# Variants of a minibinder against a Burkholderiales aminoacyl-tRNA synthetase

The target was an aminoacyl-tRNA synthetase from Burkholderiales.

Target sequence: MRMSDEEYFRSCVSKERHLAQLLGCHNVEEFYENAGSLWDNGRQIPKWTRDWQACGPLIAAYELAITYGQSPSDPNGKAIHIGSTVVHISDHPSKDQALMFAIVKATIAHLEHLKHRKHHQEPQASLSKA

Starting minibinder: SLMDMEDIIKFLFQELRPIIEAKGKAFAKEDFEAVAEKALELARESGLDEEKVERIIERIIRRLAKQYGLNAEDYLSN

In silico complex, binder last:
């Protein structure tokens, strides 16, 4: 089921806030909710899910491998795959917005994975051989 | 050219931050009010909701005051 336009917009702003925090912006505030205008101490947070000029550089910075495919859970639609990130195109207002959302979501996942590995420092679990 | 709300937010940061950095503790209520009045004038000229602009101005000075170790109430008090 597709989100309402308002829910979709808020989800995009939420992803942008999350990415900004992972990139070290610790004082992110939203000053005008109708525009989803996020700022970190006077610097405007890029609209990564909404502006190709902002979004595109993420692909190169994180070497994102983008593929298009089908999903068993969406037989009438297509999905965008970036590593373990899957975005169903029919859930978004346009293919462009779906792709930007996927790039941001994958960037977040990549950065969270890097933080998780560094903080855990746990031995790898061995698979049991029966 | 007409401004949207994000242009007003950008204007407020671009005008206030250098003044605060230059003056530090000497940053006066009058310095803040001059910038705030200009922002409201730009908002009126652009047909923006002035009540929302006033709330945004308050939130920005509170953020900048916190960032620079100032007391925001010095700029917002009646």
């Amino acid at each position: 089921m597709r989100m309402s336009d308002e829910e979709y917009f808020r989800s995009c702003v939420s992803k942008e806030r999350h990415l900004a925090q992972l990139l070290g912006c610790h004082n992110v505030e939203e000053f005008y909710e109708n525009a989803g205008s996020l700022w970190d101490n006077g610097r405007q947070i890029p609209k990564w899910t909404r502006d190709w000029q902002a979004c595109g550089p993420l692909i190169a910075a994180y070497e994102l491998a983008i593929t298009y495919g089908q999903s068993p859970s969406d037989p009438n639609g297509k999905a965008i795959h970036i590593g373990s990130t899957v975005v169903h195109i029919s859930d978004h207002p346009s293919k462009d917005q779906a792709l930007m959302f996927a790039i941001v979501k994958a960037t977040i996942a990549h950065l969270e994975h890097l933080k998780h590995r560094k903080h855990h420092q746990e031995p790898q679990a061995s698979l049991s051989k029966a | 050219s007409l401004m949207d709300m994000e242009d007003i937010i950008k204007f407020l940061f671009q005008e206030l931050r250098p003044i605060i950095e230059a003056k530090g503790k000497a940053f006066a209520k009058e310095d803040f009010e001059a910038v705030a009045e200009k922002a409201l004038e730009l908002a009126r000229e652009s047909g923006l909701d002035e009540e929302k602009v006033e709330r945004i101005i308050e939130r920005i000075i509170r953020r900048l005051a916190k960032q620079y170790g100032l007391n925001a109430e010095d700029y917002l008090s009646n």

Every structure and outcome described here was computed, and none was measured.

(1) The first candidate changed glutamate 6 to tyrosine in helix 1 of the binder. Glu6 had rested against the target's Ala35 and Ser37, hydrogen-bonded to Ser37 and Gln44, and formed a salt bridge with Lys47. The modelled interface deteriorated sharply, and the starting design remained the incumbent. No reliable binding mode emerged, probably because a bulky, neutral ring could not reproduce the polar interactions of the carboxylate.

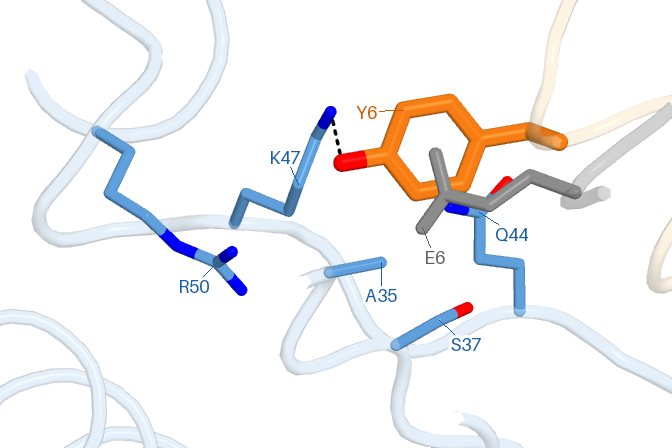
Glutamate 6 (gray, old) to tyrosine (orange, new), with target residues Ala35, Ser37, Gln44 and Lys47 in blue. Dashes in these pictures mark polar contacts in a single prediction; the text follows the consensus of the predictions, so the two can differ.

(2) Mutation of methionine 5 to arginine replaced a helix 1 side chain that lay against the target's Tyr32. This candidate was far inferior by the score. It could not be placed on the target with confidence, which suggested that a charged group was a poor substitute for nonpolar contact with the ring.

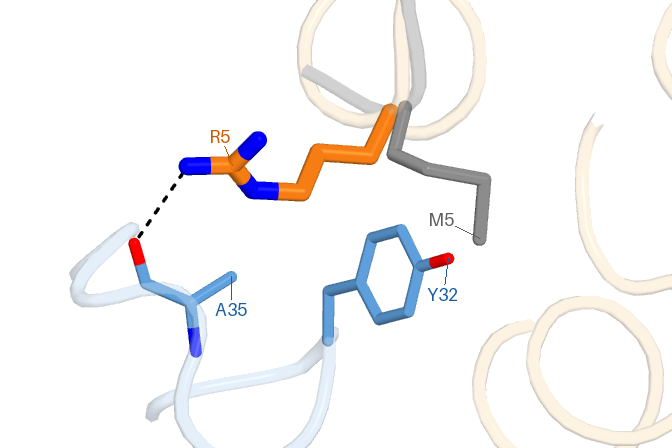
Methionine 5 to arginine, beside target residues Tyr32 and Ala35.

(3) In helix 3, isoleucine 56 was changed to lysine. The isoleucine had only grazed the target's Phe31 and Tyr32. The mutation was expected to reduce affinity greatly, and the geometry of the complex became uncertain. Such light contacts did not explain so large a loss, although a charge beside the aromatic rings or disturbed packing within the binder may have contributed.

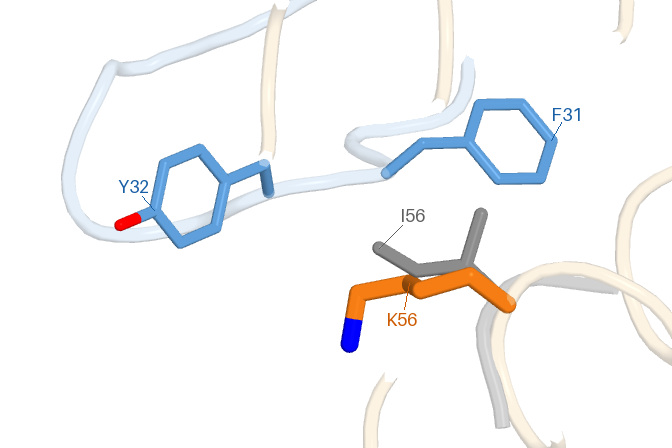
Isoleucine 56 to lysine, with the target's Phe31 and Tyr32.

(4) The next candidate changed isoleucine 56 to phenylalanine, again at the fringe of the target's Phe31 and Tyr32. It was inferior to the incumbent by the score, though less severely than the lysine variant, and gave no dependable pose. Hydrophobicity alone appeared insufficient, so the smaller, branched shape of isoleucine may also have mattered.

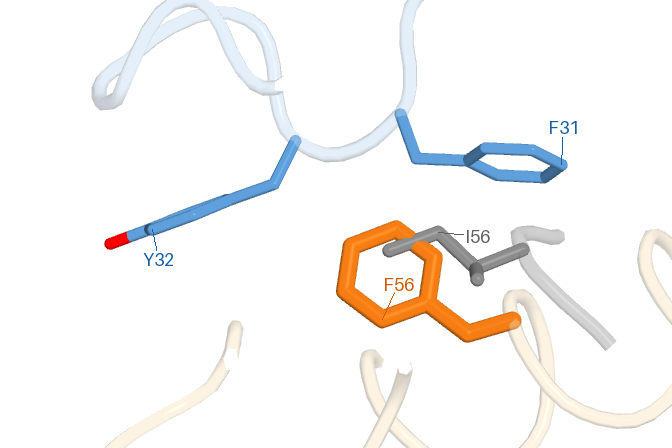
Isoleucine 56 to phenylalanine, with the target's Phe31 and Tyr32.

(5) Isoleucine 9, which projected from helix 1 onto the target's Phe31 and Trp39, was mutated to glycine. A large reduction in affinity was predicted, with no well-defined complex. Removing the side chain presumably left both aromatic rings less covered, and the flexibility of glycine may also have weakened the helix.

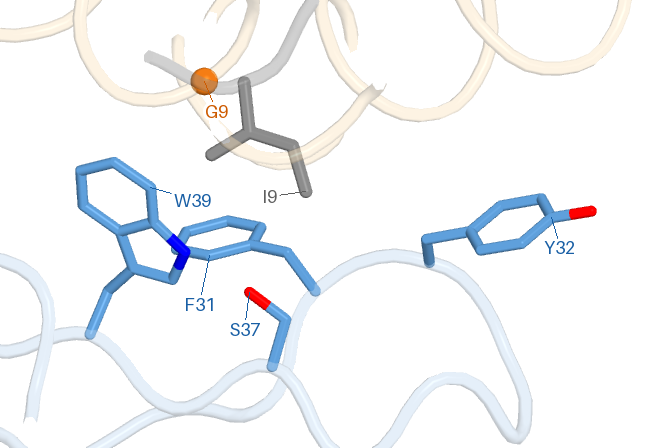
Isoleucine 9 to glycine, among target residues Phe31, Tyr32, Ser37 and Trp39.

(6) Changing methionine 5 to leucine altered the binder's contact with the target's Tyr32. The candidate was about level by the score, and the incumbent was kept. Leu5 still lay against Tyr32. Elsewhere, the binder's Arg59 gained a hydrogen bond to the backbone of target Phe31, while its Glu6 and Phe13 lost packing against target Ala35 and Trp39, respectively. Taken with the arginine result, this suggested that nonpolar character mattered more than exact shape at position 5.

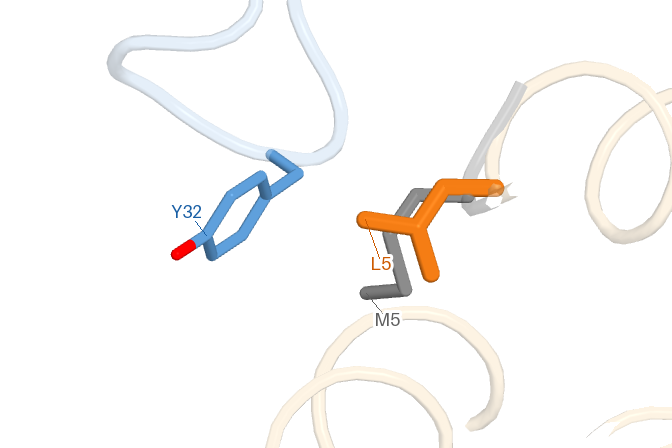
Methionine 5 to leucine, beside the target's Tyr32.

(7) Arginine 59 in helix 3 was mutated to phenylalanine. The arginine had donated a hydrogen bond to the backbone of the target's Glu30 and leaned on its Phe31. The modelled interface deteriorated severely, leaving no credible placement of the binder. A rigid ring with no hydrogen-bond donor was probably ill suited to this acidic strand and its accessible backbone.

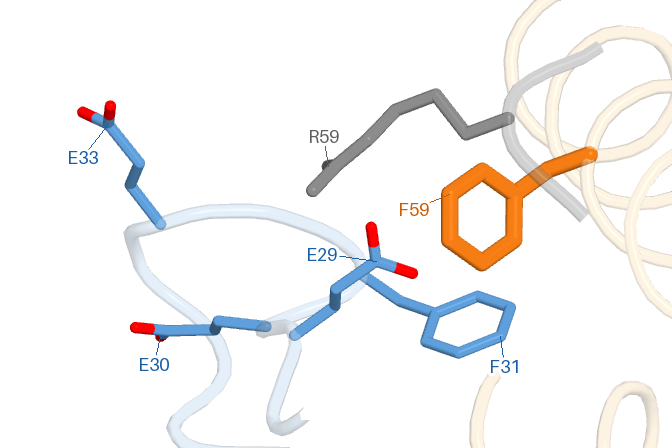
Arginine 59 to phenylalanine, with target residues Glu29, Glu30, Phe31 and Glu33.

(8) Mutation of glutamate 6 to lysine reversed the charge of the residue that engaged the target's Ala35, Ser37, Gln44 and Lys47. By the score, the result was far inferior. The binding mode was unresolved, but a likely cause was that attraction to Lys47 had turned into repulsion, while the carboxylate's hydrogen bonds were also forfeited.

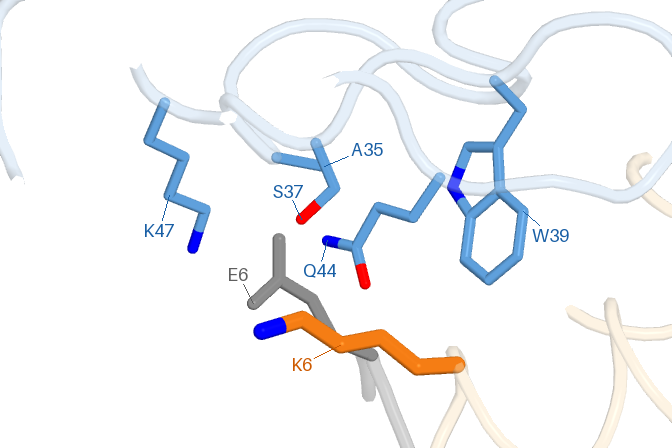
Glutamate 6 to lysine, with target residues Ala35, Ser37, Gln44 and Lys47.

(9) This candidate changed arginine 59 to asparagine, shortening the side chain that reached the target's Glu30 backbone and Phe31. Affinity was expected to fall, so the starting design stayed in place. No trustworthy pose was obtained. The penalty was milder than with phenylalanine, perhaps because a small polar amide suited the surroundings better, even without the reach and charge of arginine.

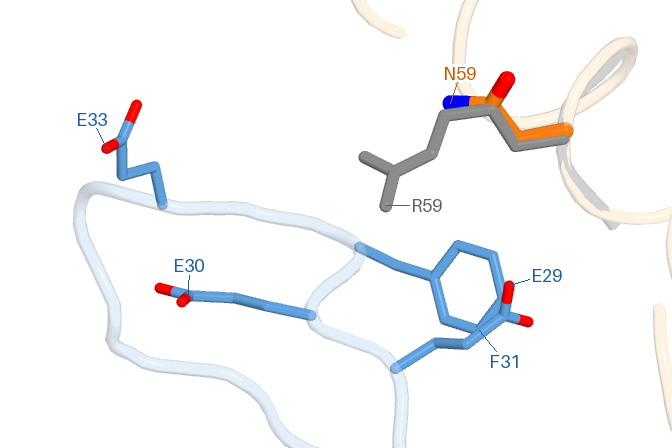
Arginine 59 to asparagine, with target residues Glu29, Glu30, Phe31 and Glu33.

(10) Further along helix 3, arginine 63 was changed to tyrosine. Arg63 had touched and hydrogen-bonded to the target's Asn27 and formed a salt bridge with its Glu29. The modelled interface improved greatly, and this candidate became the incumbent. Tyr63 hydrogen-bonded to the backbones of target Asn27 and Asn41 and settled against Asn27, Glu29 and Phe31. The binder's Arg59 gained a hydrogen bond to the target's Phe31 backbone and a salt bridge with Glu33, and the binder's Gln67 gained a hydrogen bond to Asn41. A ring that covered the strand while its hydroxyl linked the neighbouring loops was apparently worth more than the lost ion pair.

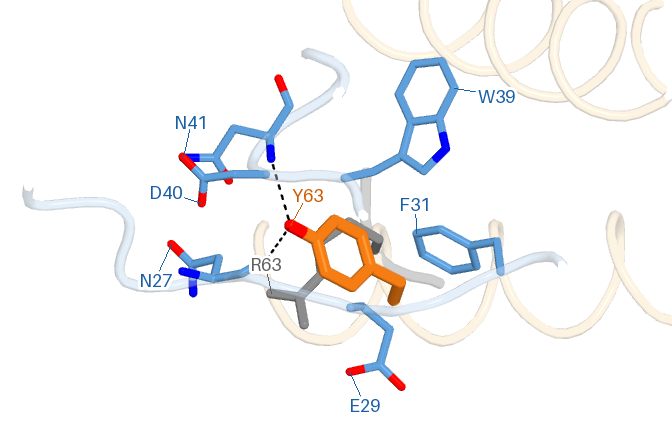
Arginine 63 to tyrosine, among target residues Asn27, Glu29, Phe31 and Asn41.

(11) With Tyr63 carried forward, phenylalanine 13 in helix 1 was mutated to asparagine. Its ring had been in contact with the target's Phe31, Trp39 and Gly42. The mutation was expected to reduce affinity substantially and was not kept. Asn13 retained only the Gly42 contact, and the binder's Arg17 exchanged its hydrogen bond to the target's Asn41 backbone for packing against Gly42. Loss of aromatic packing was the likeliest cause.

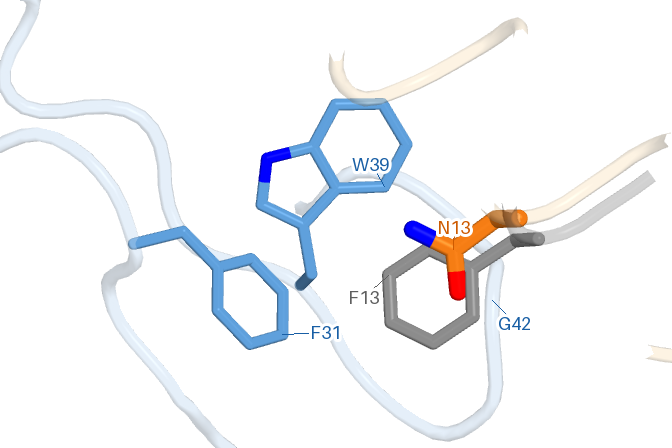
Phenylalanine 13 to asparagine, with the target's Phe31, Trp39 and Gly42.

(12) One helical turn away, arginine 17 was changed to isoleucine. The arginine had hydrogen-bonded to the backbone of Asn41 in a target loop. This candidate was superior by the score and became the incumbent. Ile17 only brushed Asn41 and Gly42, while the binder's Gln67 moved its hydrogen bond from Asn41 to the target's Asn27 and packed there too. The isoleucine's own contacts did not explain the gain, which may have come indirectly from this rearrangement.

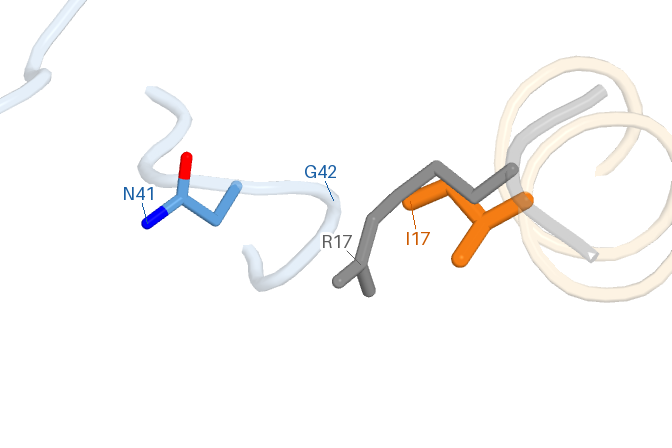
Arginine 17 to isoleucine, beside target residues Asn41 and Gly42.

(13) The mutation of arginine 59 to asparagine was repeated in the design carrying Tyr63 and Ile17. Here Arg59 formed salt bridges with the target's Glu29 and Glu33, hydrogen-bonded to the backbones of Glu30 and Phe31, and lay against Phe31. Predicted affinity was essentially unchanged, and the incumbent kept its arginine. Asn59 preserved only the packing against Phe31, so the contacts did not account for the tolerance. Since the same mutation had been harmful in the starting design, the interface may have come to depend less on this position.

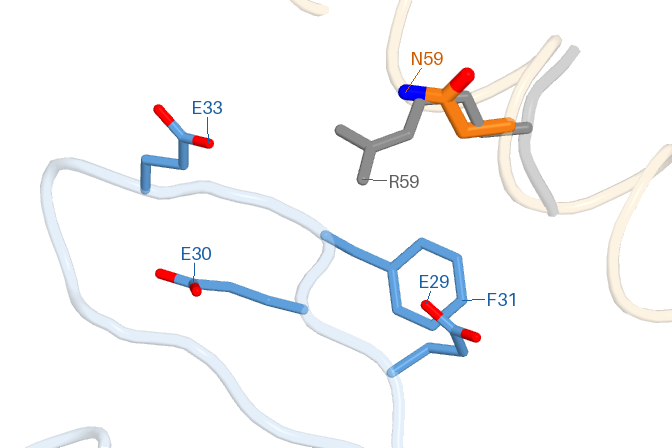
Arginine 59 to asparagine, alongside the target's Glu29, Glu30, Phe31 and Glu33.

(14) Glutamate 6, still engaged with the target's Ala35, Ser37, Gln44 and Lys47, was mutated to methionine. The modelled interface deteriorated markedly. Met6 maintained contact with Ala35 and Ser37 but made neither the hydrogen bonds nor the salt bridge. Together with the tyrosine and lysine variants, this pointed to the carboxylate as the important feature, since filling the space was not enough.

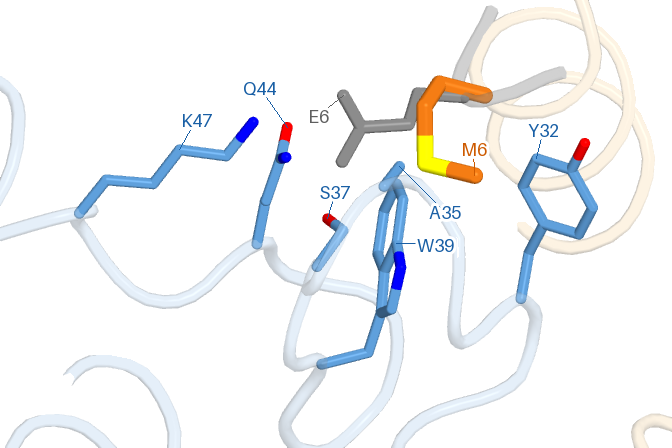
Glutamate 6 to methionine, with target residues Ala35, Ser37, Gln44 and Lys47.

(15) Changing isoleucine 60 to valine trimmed a helix 3 side chain that rested on the target's Phe31. The candidate was neither superior nor inferior by the score, and Ile60 was retained. Valine still reached Phe31, which suggested that either branched aliphatic residue could supply the contact.

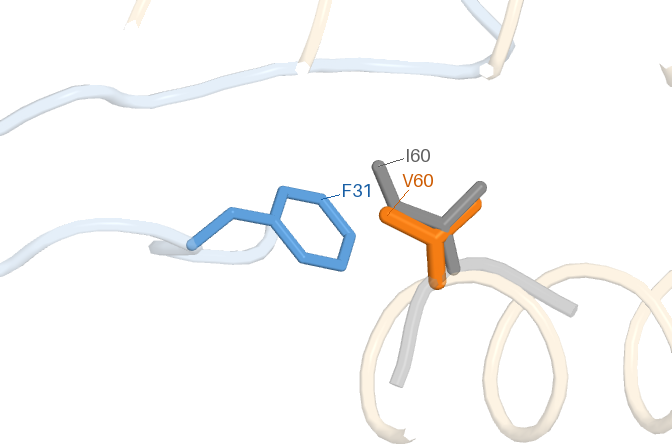
Isoleucine 60 to valine, beside the target's Phe31.

(16) Phenylalanine 13 was changed to arginine at its site against the target's Phe31, Trp39 and Gly42. A steep reduction in affinity was expected, and no convincing bound arrangement was found. Although arginine can stack on aromatic rings, its charged, flexible side chain probably could not replace a phenyl ring on this nonpolar patch.

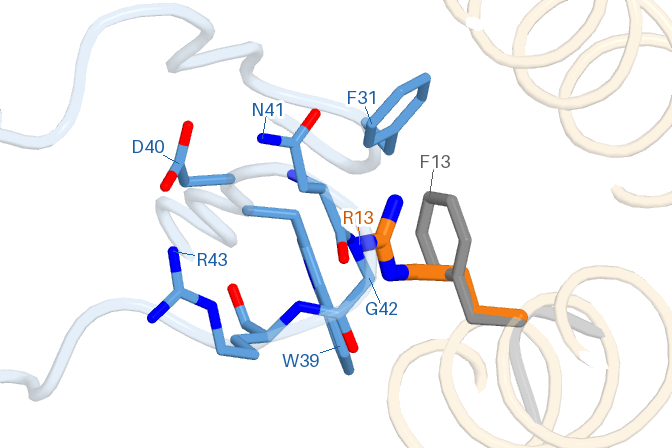
Phenylalanine 13 to arginine, with the variant laid onto the earlier design's pose near target residues Phe31, Trp39 and Gly42.

(17) The mutation of phenylalanine 13 to asparagine was made again, now with Ile17 present, removing the ring that met the target's Phe31, Trp39 and Gly42. The modelled interface deteriorated, though less than in candidate 11, and the incumbent stood. Asn13 touched Trp39 as well as Gly42 but did not reach Phe31. The retained tryptophan contact may have softened the loss.

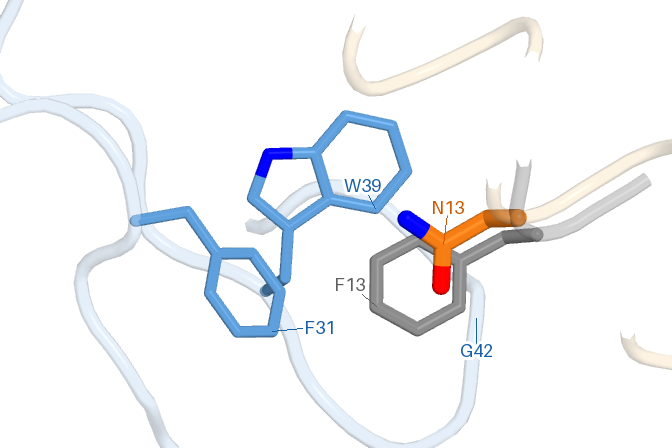
Phenylalanine 13 to asparagine, among target residues Phe31, Trp39 and Gly42.

The best design overall was candidate 12, which combined arginine 63 to tyrosine with arginine 17 to isoleucine. It was far superior to the starting design by the score, and its interface was predicted with confidence.

Final sequence: SLMDMEDIIKFLFQELIPIIEAKGKAFAKEDFEAVAEKALELARESGLDEEKVERIIERIIRYLAKQYGLNAEDYLSN

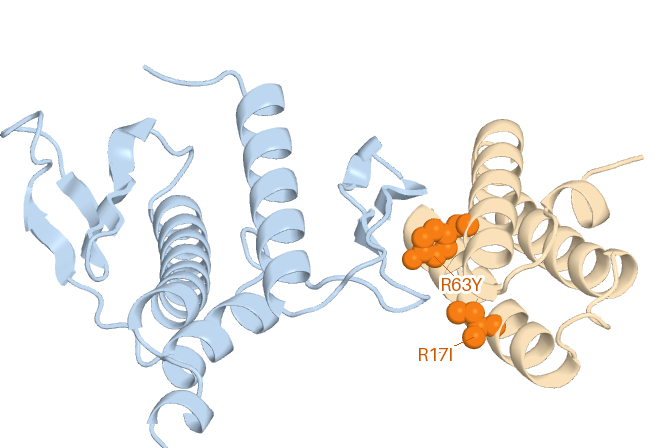
The whole final complex, with the target in pale blue, the binder in pale orange and the side chains that differ from the start as orange spheres.

The predictions favored a binder that covered the target's Phe31, Tyr32 and Trp39 with nonpolar side chains from helices 1 and 3. On the binder, this meant phenylalanine at 13, isoleucine at 9 and 56, methionine or leucine at 5, and isoleucine or valine at 60. The binder's Lys10 and Lys52 also lay against target Trp39 and Tyr32, respectively, but were never varied.

Around that core, the predictions favored glutamate at binder position 6, facing the target's Ser37, Gln44 and Lys47, and tyrosine at 63, bridging the backbones of target Asn27 and Asn41. Isoleucine was preferred to arginine at 17. Arginine at 59 suited the acidic strand, although asparagine served about as well once Tyr63 and Ile17 were present. The changes predicted to be worth avoiding were loss of the carboxylate at 6, positive charge at 5, 13 or 56, glycine at 9, a small polar residue at 13, and phenylalanine at 56 or 59.